# Designing a nanobody against a Nocardioides ASCH domain

The surface this nanobody covers on the ASCH domain-containing protein from Nocardioides spans helices, loops and parts of strands, mixing acidic side chains with nonpolar patches and exposed backbone.

Target sequence: MSDTESLVAAFWEVAKRRARLSSLPGYFGPSALESLAPPAWSFGDSADGEALLTELLASGSLTSEVPLSDYTDADEALPETGTLGILLDGAGAPVALVVTDEVQVSTAAAGETVSETLRVVYRA

Starting nanobody: QVQLVESGGGSVQAGGSLRLSCAASGSILYVQYYGWFRQAPGKEREGVAALRTATGRTYYADSVKGRFTVSLDNAKNTVYLQMNSLKPEDTALYYCAASYGRRLTGISPEDFLYWGQGTQVTVSA

This is the structural model for those sequences.
């Protein structure tokens, strides 16, 4: 197992015991997927990505917007409320378990956007 | 961390073909996109192609669409860029890149965390 994979597995073992997962929208208890860590991802290593991570960790919540076309052009499903993720820092180390609290599609001058609100449910 | 090593660059006459390879190793389980970028002398690094690892969906800059094909061999963890109908304007240093991000905003360098050292492609008239 690589360093990131081992770190994510260890992080998930602690997070799943410390977080109140049964109180999250859409949580149905143990499943085949629950035996594996949620998907891990990062905001990237740019100054903008680091600022987003810092804000999310400091406030416990972050709302971000992207064009709807980022999903539809890629034939990707929109994020769903209750979806868990393991947030990585710019070096690929897990730093928080987050949940999608809210997803809204809204109209802006340049077209439709998708607004996703993330909430920290556990941090090391 | 992710290590990326490009190979397959070289010199070719216009109209010719080359295939670039990018061997990926290290913490690649969570890589969600591989990308190819290029930088010609005096120009900014620009996105060429990208591939979403989960679905195999591919993305191309307009300037290479129909001529270049990106692919991934999961068994070898190797990303390829097949470049056909090459033009002198394709002359550049070509880079492989990897991203842990959930989405691309175009094929933008700022979305990619890990980079190879590049392989030179030179296309003569």
């Amino acid at each position: 197992m690589s360093d990131t994979e081992s770190l994510v597995a260890a992080f998930w073992e602690v997070a799943k015991r410390r977080a109140r997962l049964s109180s999250l929208p859409g949580y149905f208890g143990p499943s085949a997927l629950e035996s594996l860590a949620p998907p891990a991802w990062s905001f990237g290593d740019s100054a903008d990505g680091e600022a987003l991570l810092t804000e999310l960790l400091a406030s416990g919540s972050l709302t971000s917007e992207v064009p709807l076309s980022d999903y539809t052009d890629a034939d990707e499903a929109l994020p769903e409320t209750g979806t868990l993720g393991i947030l990585l820092d710019g070096a690929g180390a897990p730093v928080a378990l987050v949940v999608t609290d809210e997803v809204q599609v809204s109209t802006a001058a340049a077209g439709e956007t998708v607004s996703e609100t993330l909430r920290v449910v556990y941090r090391a | 961390q992710v290590q990326l090593v490009e190979s397959g660059g070289g010199s070719v006459q216009a109209g010719g073909s080359l295939r670039l390879s990018c061997a990926a190793s290290g913490s690649i389980l969570y890589v969600q996109y591989y990308g190819w970028f290029r930088q010609a002398p005096g120009k900014e690094r620009e996105g060429v192609a990208a591939l979403r690892t989960a679905t195999g969906r591919t993305y191309y800059a307009d300037s290479v669409k129909g001529r270049f094909t990106v692919s991934l061999d999961n068994a070898k963890n190797t990303v390829y860029l097949q470049m056909n109908s090459l033009k002198p304007e394709d002359t550049a240093l070509y880079y492989c890149a990897a991203s842990y991000g959930r989405r691309l905003t175009g094929i933008s360098p700022e979305d990619f965390l890990y980079w190879g050292q590049g392989t030179q492609v030179t296309v003569s008239a």

Each chain is numbered sequentially, not by an antibody scheme. All structures and binding outcomes here are computed predictions rather than observations. Each design is compared with the parent sequence, meaning the best one so far.

## Q32N

True or false: Q32N and the parent sequence bind about equally? True, by prediction. In CDR1, glutamine and the shorter asparagine both only graze target A40 and W41, so there seems little to lose. Binder S27 gains contact with target D3, but the change is not kept.

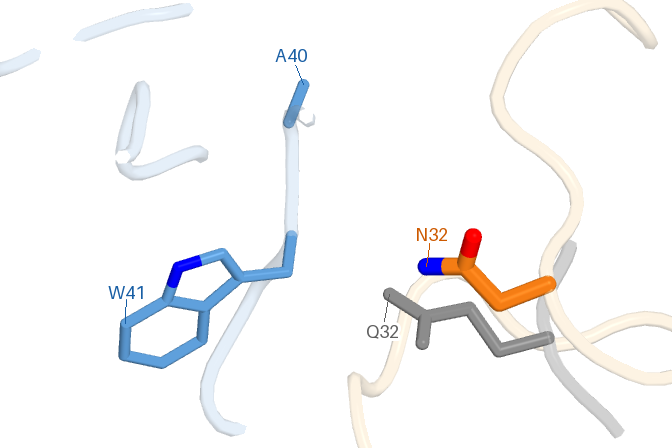
Q32N, with the old side chain gray, the new one orange, and target A40 and W41 blue. Here and below, any dashes link polar atoms that lie close in one sampled model; only those that persist from model to model count as bonds in the text.

## R57Y

Does R57Y bring stronger binding than the parent sequence? Yes, stronger binding is predicted. Tyrosine keeps this CDR2 position's hydrogen bond to the backbone of target D73 and adds packing against D73 and A74, which its flat ring may suit. The backbone of binder I28 also gains a bond to target E5. R57Y is carried forward.

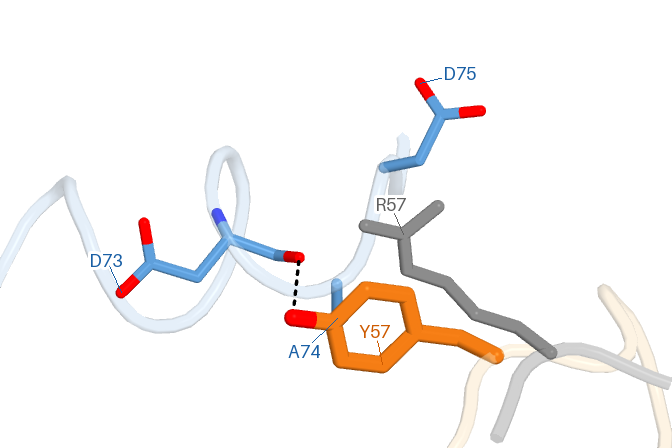
R57Y beside target D73, A74 and D75.

## R103P

If the binder carried R103P, would binding strengthen? No, it is predicted to weaken greatly. In CDR3, arginine lies against target V66 and Y71 and hydrogen-bonds to Y71. The proline design cannot be placed reliably, so distortion of the loop by its rigid ring is only a possibility. Arginine stays.

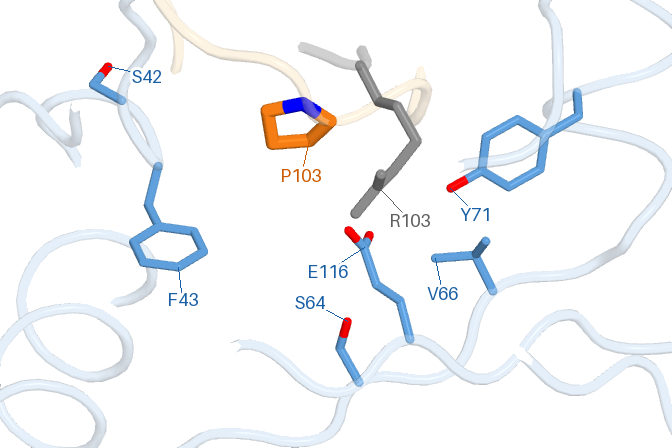
R103P with target residues including V66, Y71 and E116.

## R102G

Is R102G likely to improve, impair or maintain binding? It is expected to impair it severely. This CDR3 arginine rests on target W41 and forms a salt bridge with E116. Glycine offers only a backbone hydrogen bond to target S42, and binder R103 loses its bond to target Y71. Arginine is retained, its length and charge probably both useful.

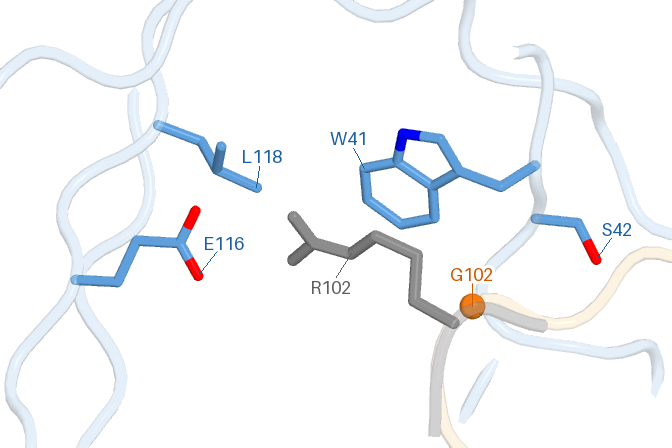
R102G near target W41, S42, E116 and L118.

## R52L/Y59V

True or false: R52L/Y59V binds about as well as the parent sequence? False; predicted binding is worse, and this CDR2 pair is dropped. Leucine still touches target E76 but cannot replace arginine's salt bridge, while valine gives up tyrosine's faint contact with target A74. Hydrogen bonds from binder Q32 and Y57 also vanish, as does L113's packing on target D45. The salt bridge is a plausible cause, but neither change is tested alone.

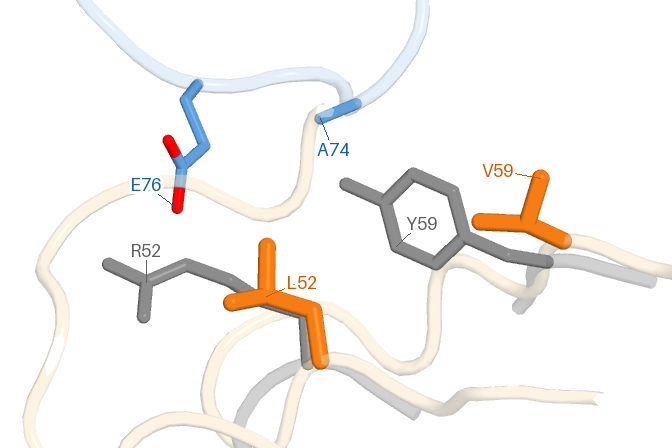
R52L/Y59V with target A74 and E76.

## T55L

Does T55L produce stronger binding? No, modelled binding weakens, so threonine stays. It brushes target A74 and D75 from CDR2, whereas leucine finds no lasting contact. Binder Y57 also loses its bond to the target D73 backbone, suggesting that the larger side chain unsettles the loop.

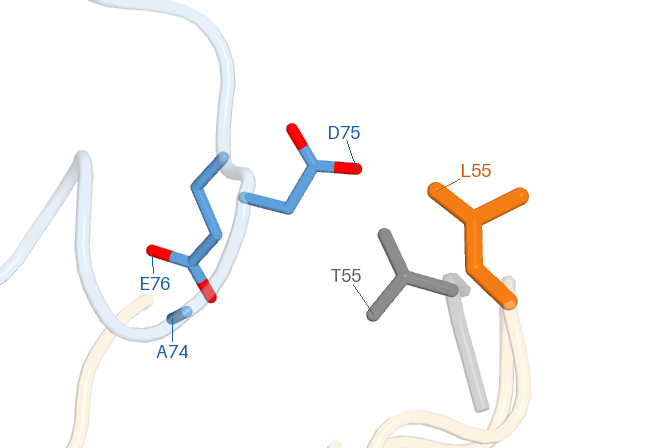
T55L near target A74, D75 and E76.

## Y57W

With Y57W, would the binder hold more tightly? No, its hold is predicted to loosen. Tryptophan still meets target A74 but loses both the packing and the hydrogen bond at D73. Tyrosine remains, apparently because it combines those contacts as neither arginine nor tryptophan does.

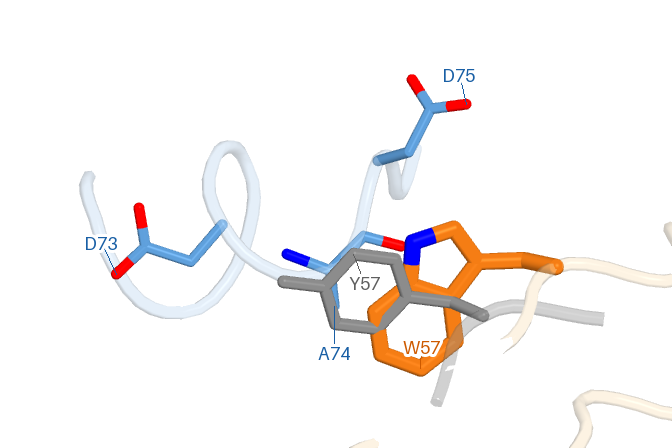
Y57W beside target D73, A74 and D75.

## S27A

Would you expect S27A to improve, impair or maintain binding? The prediction is that it impairs binding. Alanine preserves this CDR1 position's contact with target T4 but lacks the hydroxyl that bonds to T4's backbone. That bond probably accounts for the difference, and serine stays.

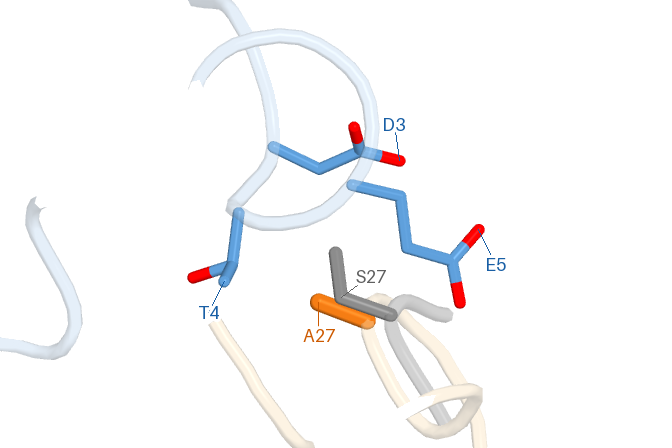
S27A with target D3, T4 and E5.

## Y30T

True or false: Y30T and the parent sequence bind about equally? False; computed binding is far worse. The CDR1 tyrosine spans target E5, V8 and A40, a reach threonine probably cannot match. The new design has no dependable modelled position to confirm this, and it is discarded.

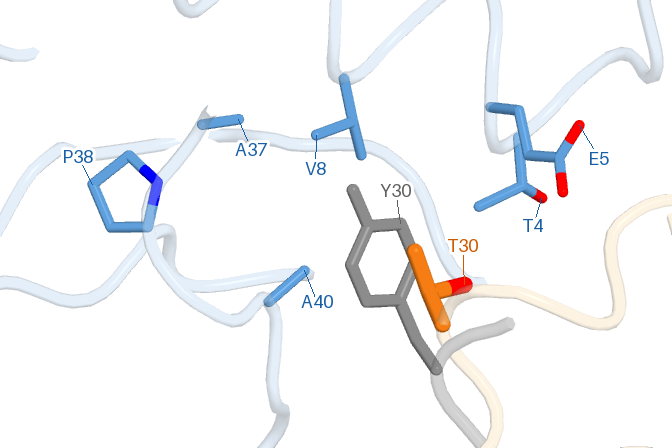
Y30T with target residues including E5, V8 and A40.

## I28R/L113I

Does I28R/L113I strengthen binding? No, predicted binding weakens. In CDR1, position 28 loses its backbone hydrogen bond to target E5. In CDR3, leucine's packing against target D45, G90 and A91 gives way to glancing contacts. New contacts from binder S27 to target E5 and binder E110 to target D45 apparently fail to compensate. Either change could be responsible, and neither is kept.

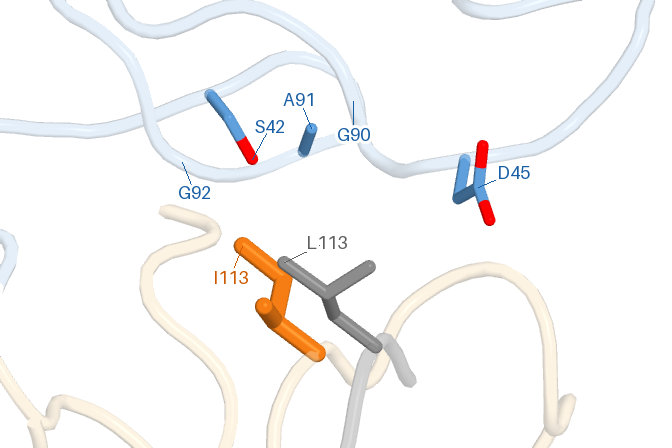
L113I near target S42, D45, G90, A91 and G92.

## Y100H/S108R

If the binder carried Y100H/S108R, would binding get stronger? Yes, it is predicted to, and both CDR3 changes are carried forward. Histidine keeps the backbone pairing with target S42 and the packing on L88, while shedding tyrosine's contacts with T4 and G92. Arginine forms a salt bridge with target D48, where serine had no stable partner. Binder S27 and G101 also gain hydrogen bonds to target E5 and S42, respectively. The new charge pair may help, but the two changes cannot be separated.

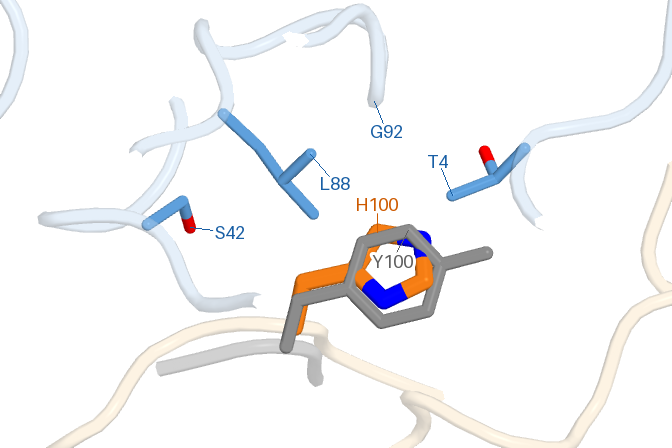
Y100H with target T4, S42, L88 and G92.

## G101K

Should G101K improve, impair or maintain binding? It is expected to improve it. Glycine's backbone bond to target S42 is replaced by lysine's packing against F43 and G44. No salt bridge appears, so the long hydrocarbon stem may be what helps. This CDR3 change is kept, although binder D111 loses a bond to target S46 and binder L113 loses contact with target D45.

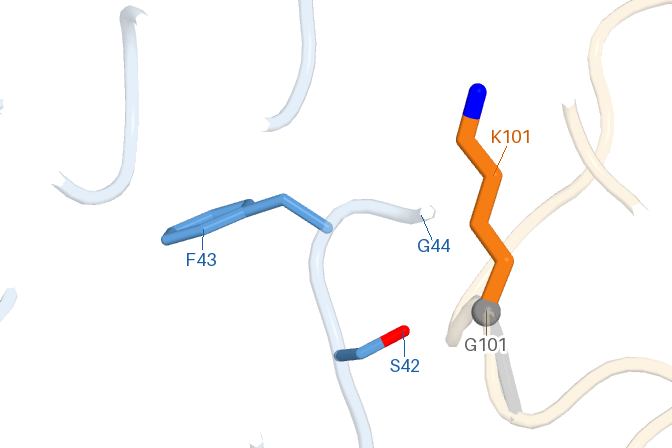
G101K beside target S42, F43 and G44.

## R103K

True or false: R103K binds about as well as the parent sequence? True, as modelled. In this parent, arginine only skims target D70, Y71 and E76. Lysine packs against D70 and Y71, bonds to the D70 backbone and forms a salt bridge with E76. These richer contacts do not explain the level outcome, and arginine stays.

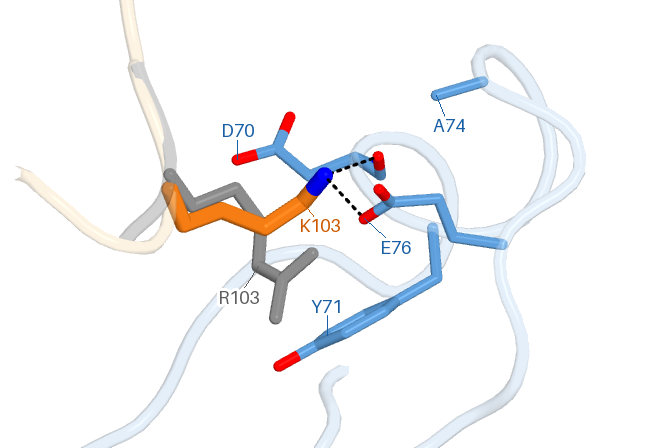
R103K with target D70, Y71, A74 and E76.

## F112W

Does F112W give stronger binding? No, predicted binding matches the parent sequence. Either ring at this CDR3 position makes only slight contact with target D45, so the extra bulk seems to go unused. Phenylalanine is retained.

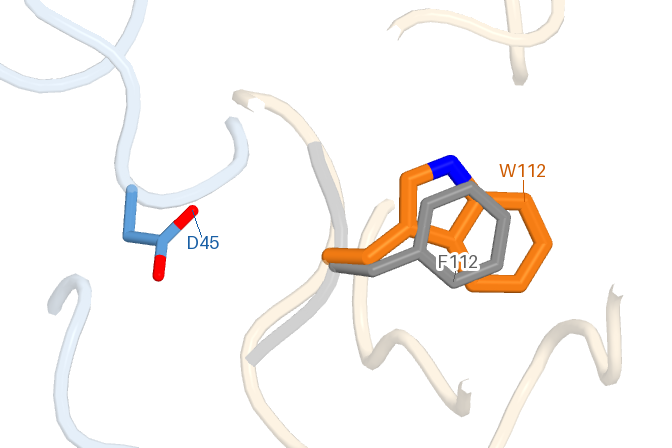
F112W near target D45.

## L29R

Would binding strengthen with L29R? No, it is predicted to stay about the same. Both residues lie against target E5 and bond to it through the CDR1 backbone, which requires no particular side chain. Arginine gains no salt bridge despite the nearby acid, and leucine stays.

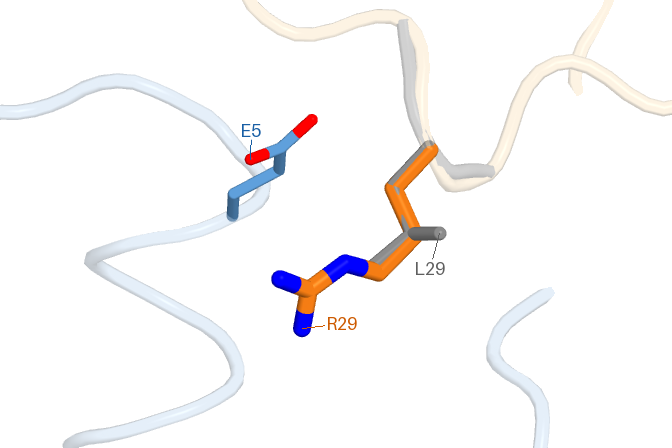
L29R beside target E5.

## S27I

Is S27I likely to improve, impair or maintain binding? A large impairment is predicted. Serine now touches target D3 and E5 and bonds to the backbone of T4 and E5; isoleucine keeps only the E5 packing. Binder Q1, in the framework, also loses its D3 contact and T4 hydrogen bonds. A branched, nonpolar group seems to disrupt this polar cluster, and the change is dropped.

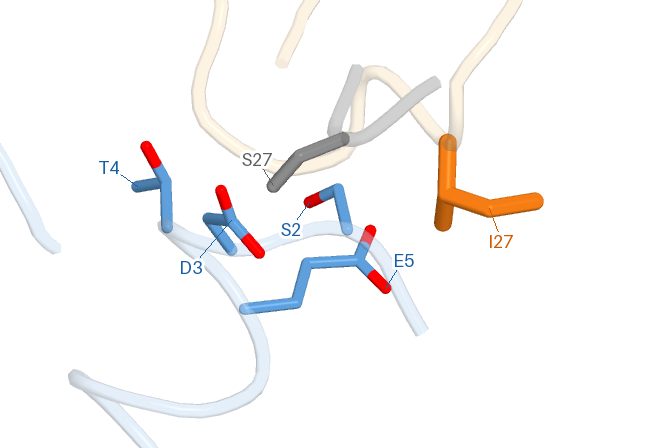
S27I with target S2, D3, T4 and E5.

## S27W

True or false: S27W and the parent sequence bind about equally? False; the design binds far worse in the prediction. Tryptophan holds none of serine's contacts, and binder Q1 suffers the same losses as with isoleucine. Added packing of binder Q32 on target W41 does not rescue it. Serine stays, since bulk appears to compound the loss of its hydroxyl.

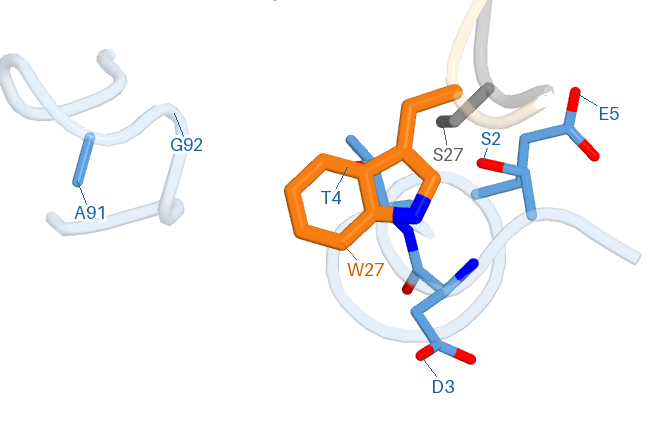
S27W with target residues including D3, T4 and E5.

## R103S

Does R103S bring stronger binding? No, computed binding weakens, and the change is not kept. Arginine's light contacts with target D70, Y71 and E76 become equally light ones with V66 and D70, which explains little. Given the lysine and proline results, a long, positive side chain may suit this acidic neighbourhood.

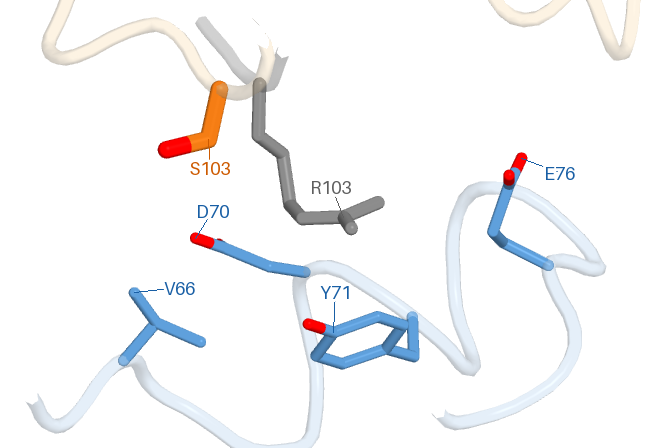
R103S near target V66, D70, Y71 and E76.

## The resulting nanobody

The best design carries R57Y/Y100H/G101K/S108R. It is predicted to bind far better than the starting nanobody, with a confidently modelled interface.

Final sequence: QVQLVESGGGSVQAGGSLRLSCAASGSILYVQYYGWFRQAPGKEREGVAALRTATGYTYYADSVKGRFTVSLDNAKNTVYLQMNSLKPEDTALYYCAASHKRRLTGIRPEDFLYWGQGTQVTVSA

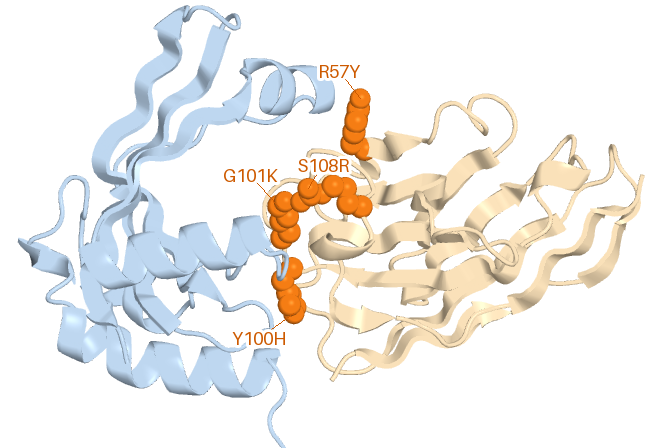
The whole final complex, with the target pale blue, the binder pale orange and side chains that differ from the start as orange spheres.

## What this target wants from a binder

In CDR1, the predictions favor a small hydrogen-bonding serine at 27, working alongside binder Q1 at target D3 to E5, and a broad aromatic ring at 30. Binder positions 28 and 29 bond to target E5 through their backbones. In CDR2, they favor tyrosine at 57 against target D73 and A74, and probably arginine at 52 opposite target E76.

In CDR3, the preference is for long, positive side chains: lysine at 101 along target F43 and G44, arginine at 102 reaching target W41 and E116, and either at 103. The backbones of binder H100 and R102 pair with target S42, while binder L113 covers target G90 and A91. Binder H100 and R108 are supported only as a pair, and the salt bridge to target D48 is not among the final contacts.

The predictions argue against removing the hydroxyl or adding bulk at 27, shortening 30, 102 or 103, and placing leucine at 55 or tryptophan at 57. Positive charge and size appear to help only in particular places, since neither arginine at 29 nor tryptophan at 112 brings a predicted gain.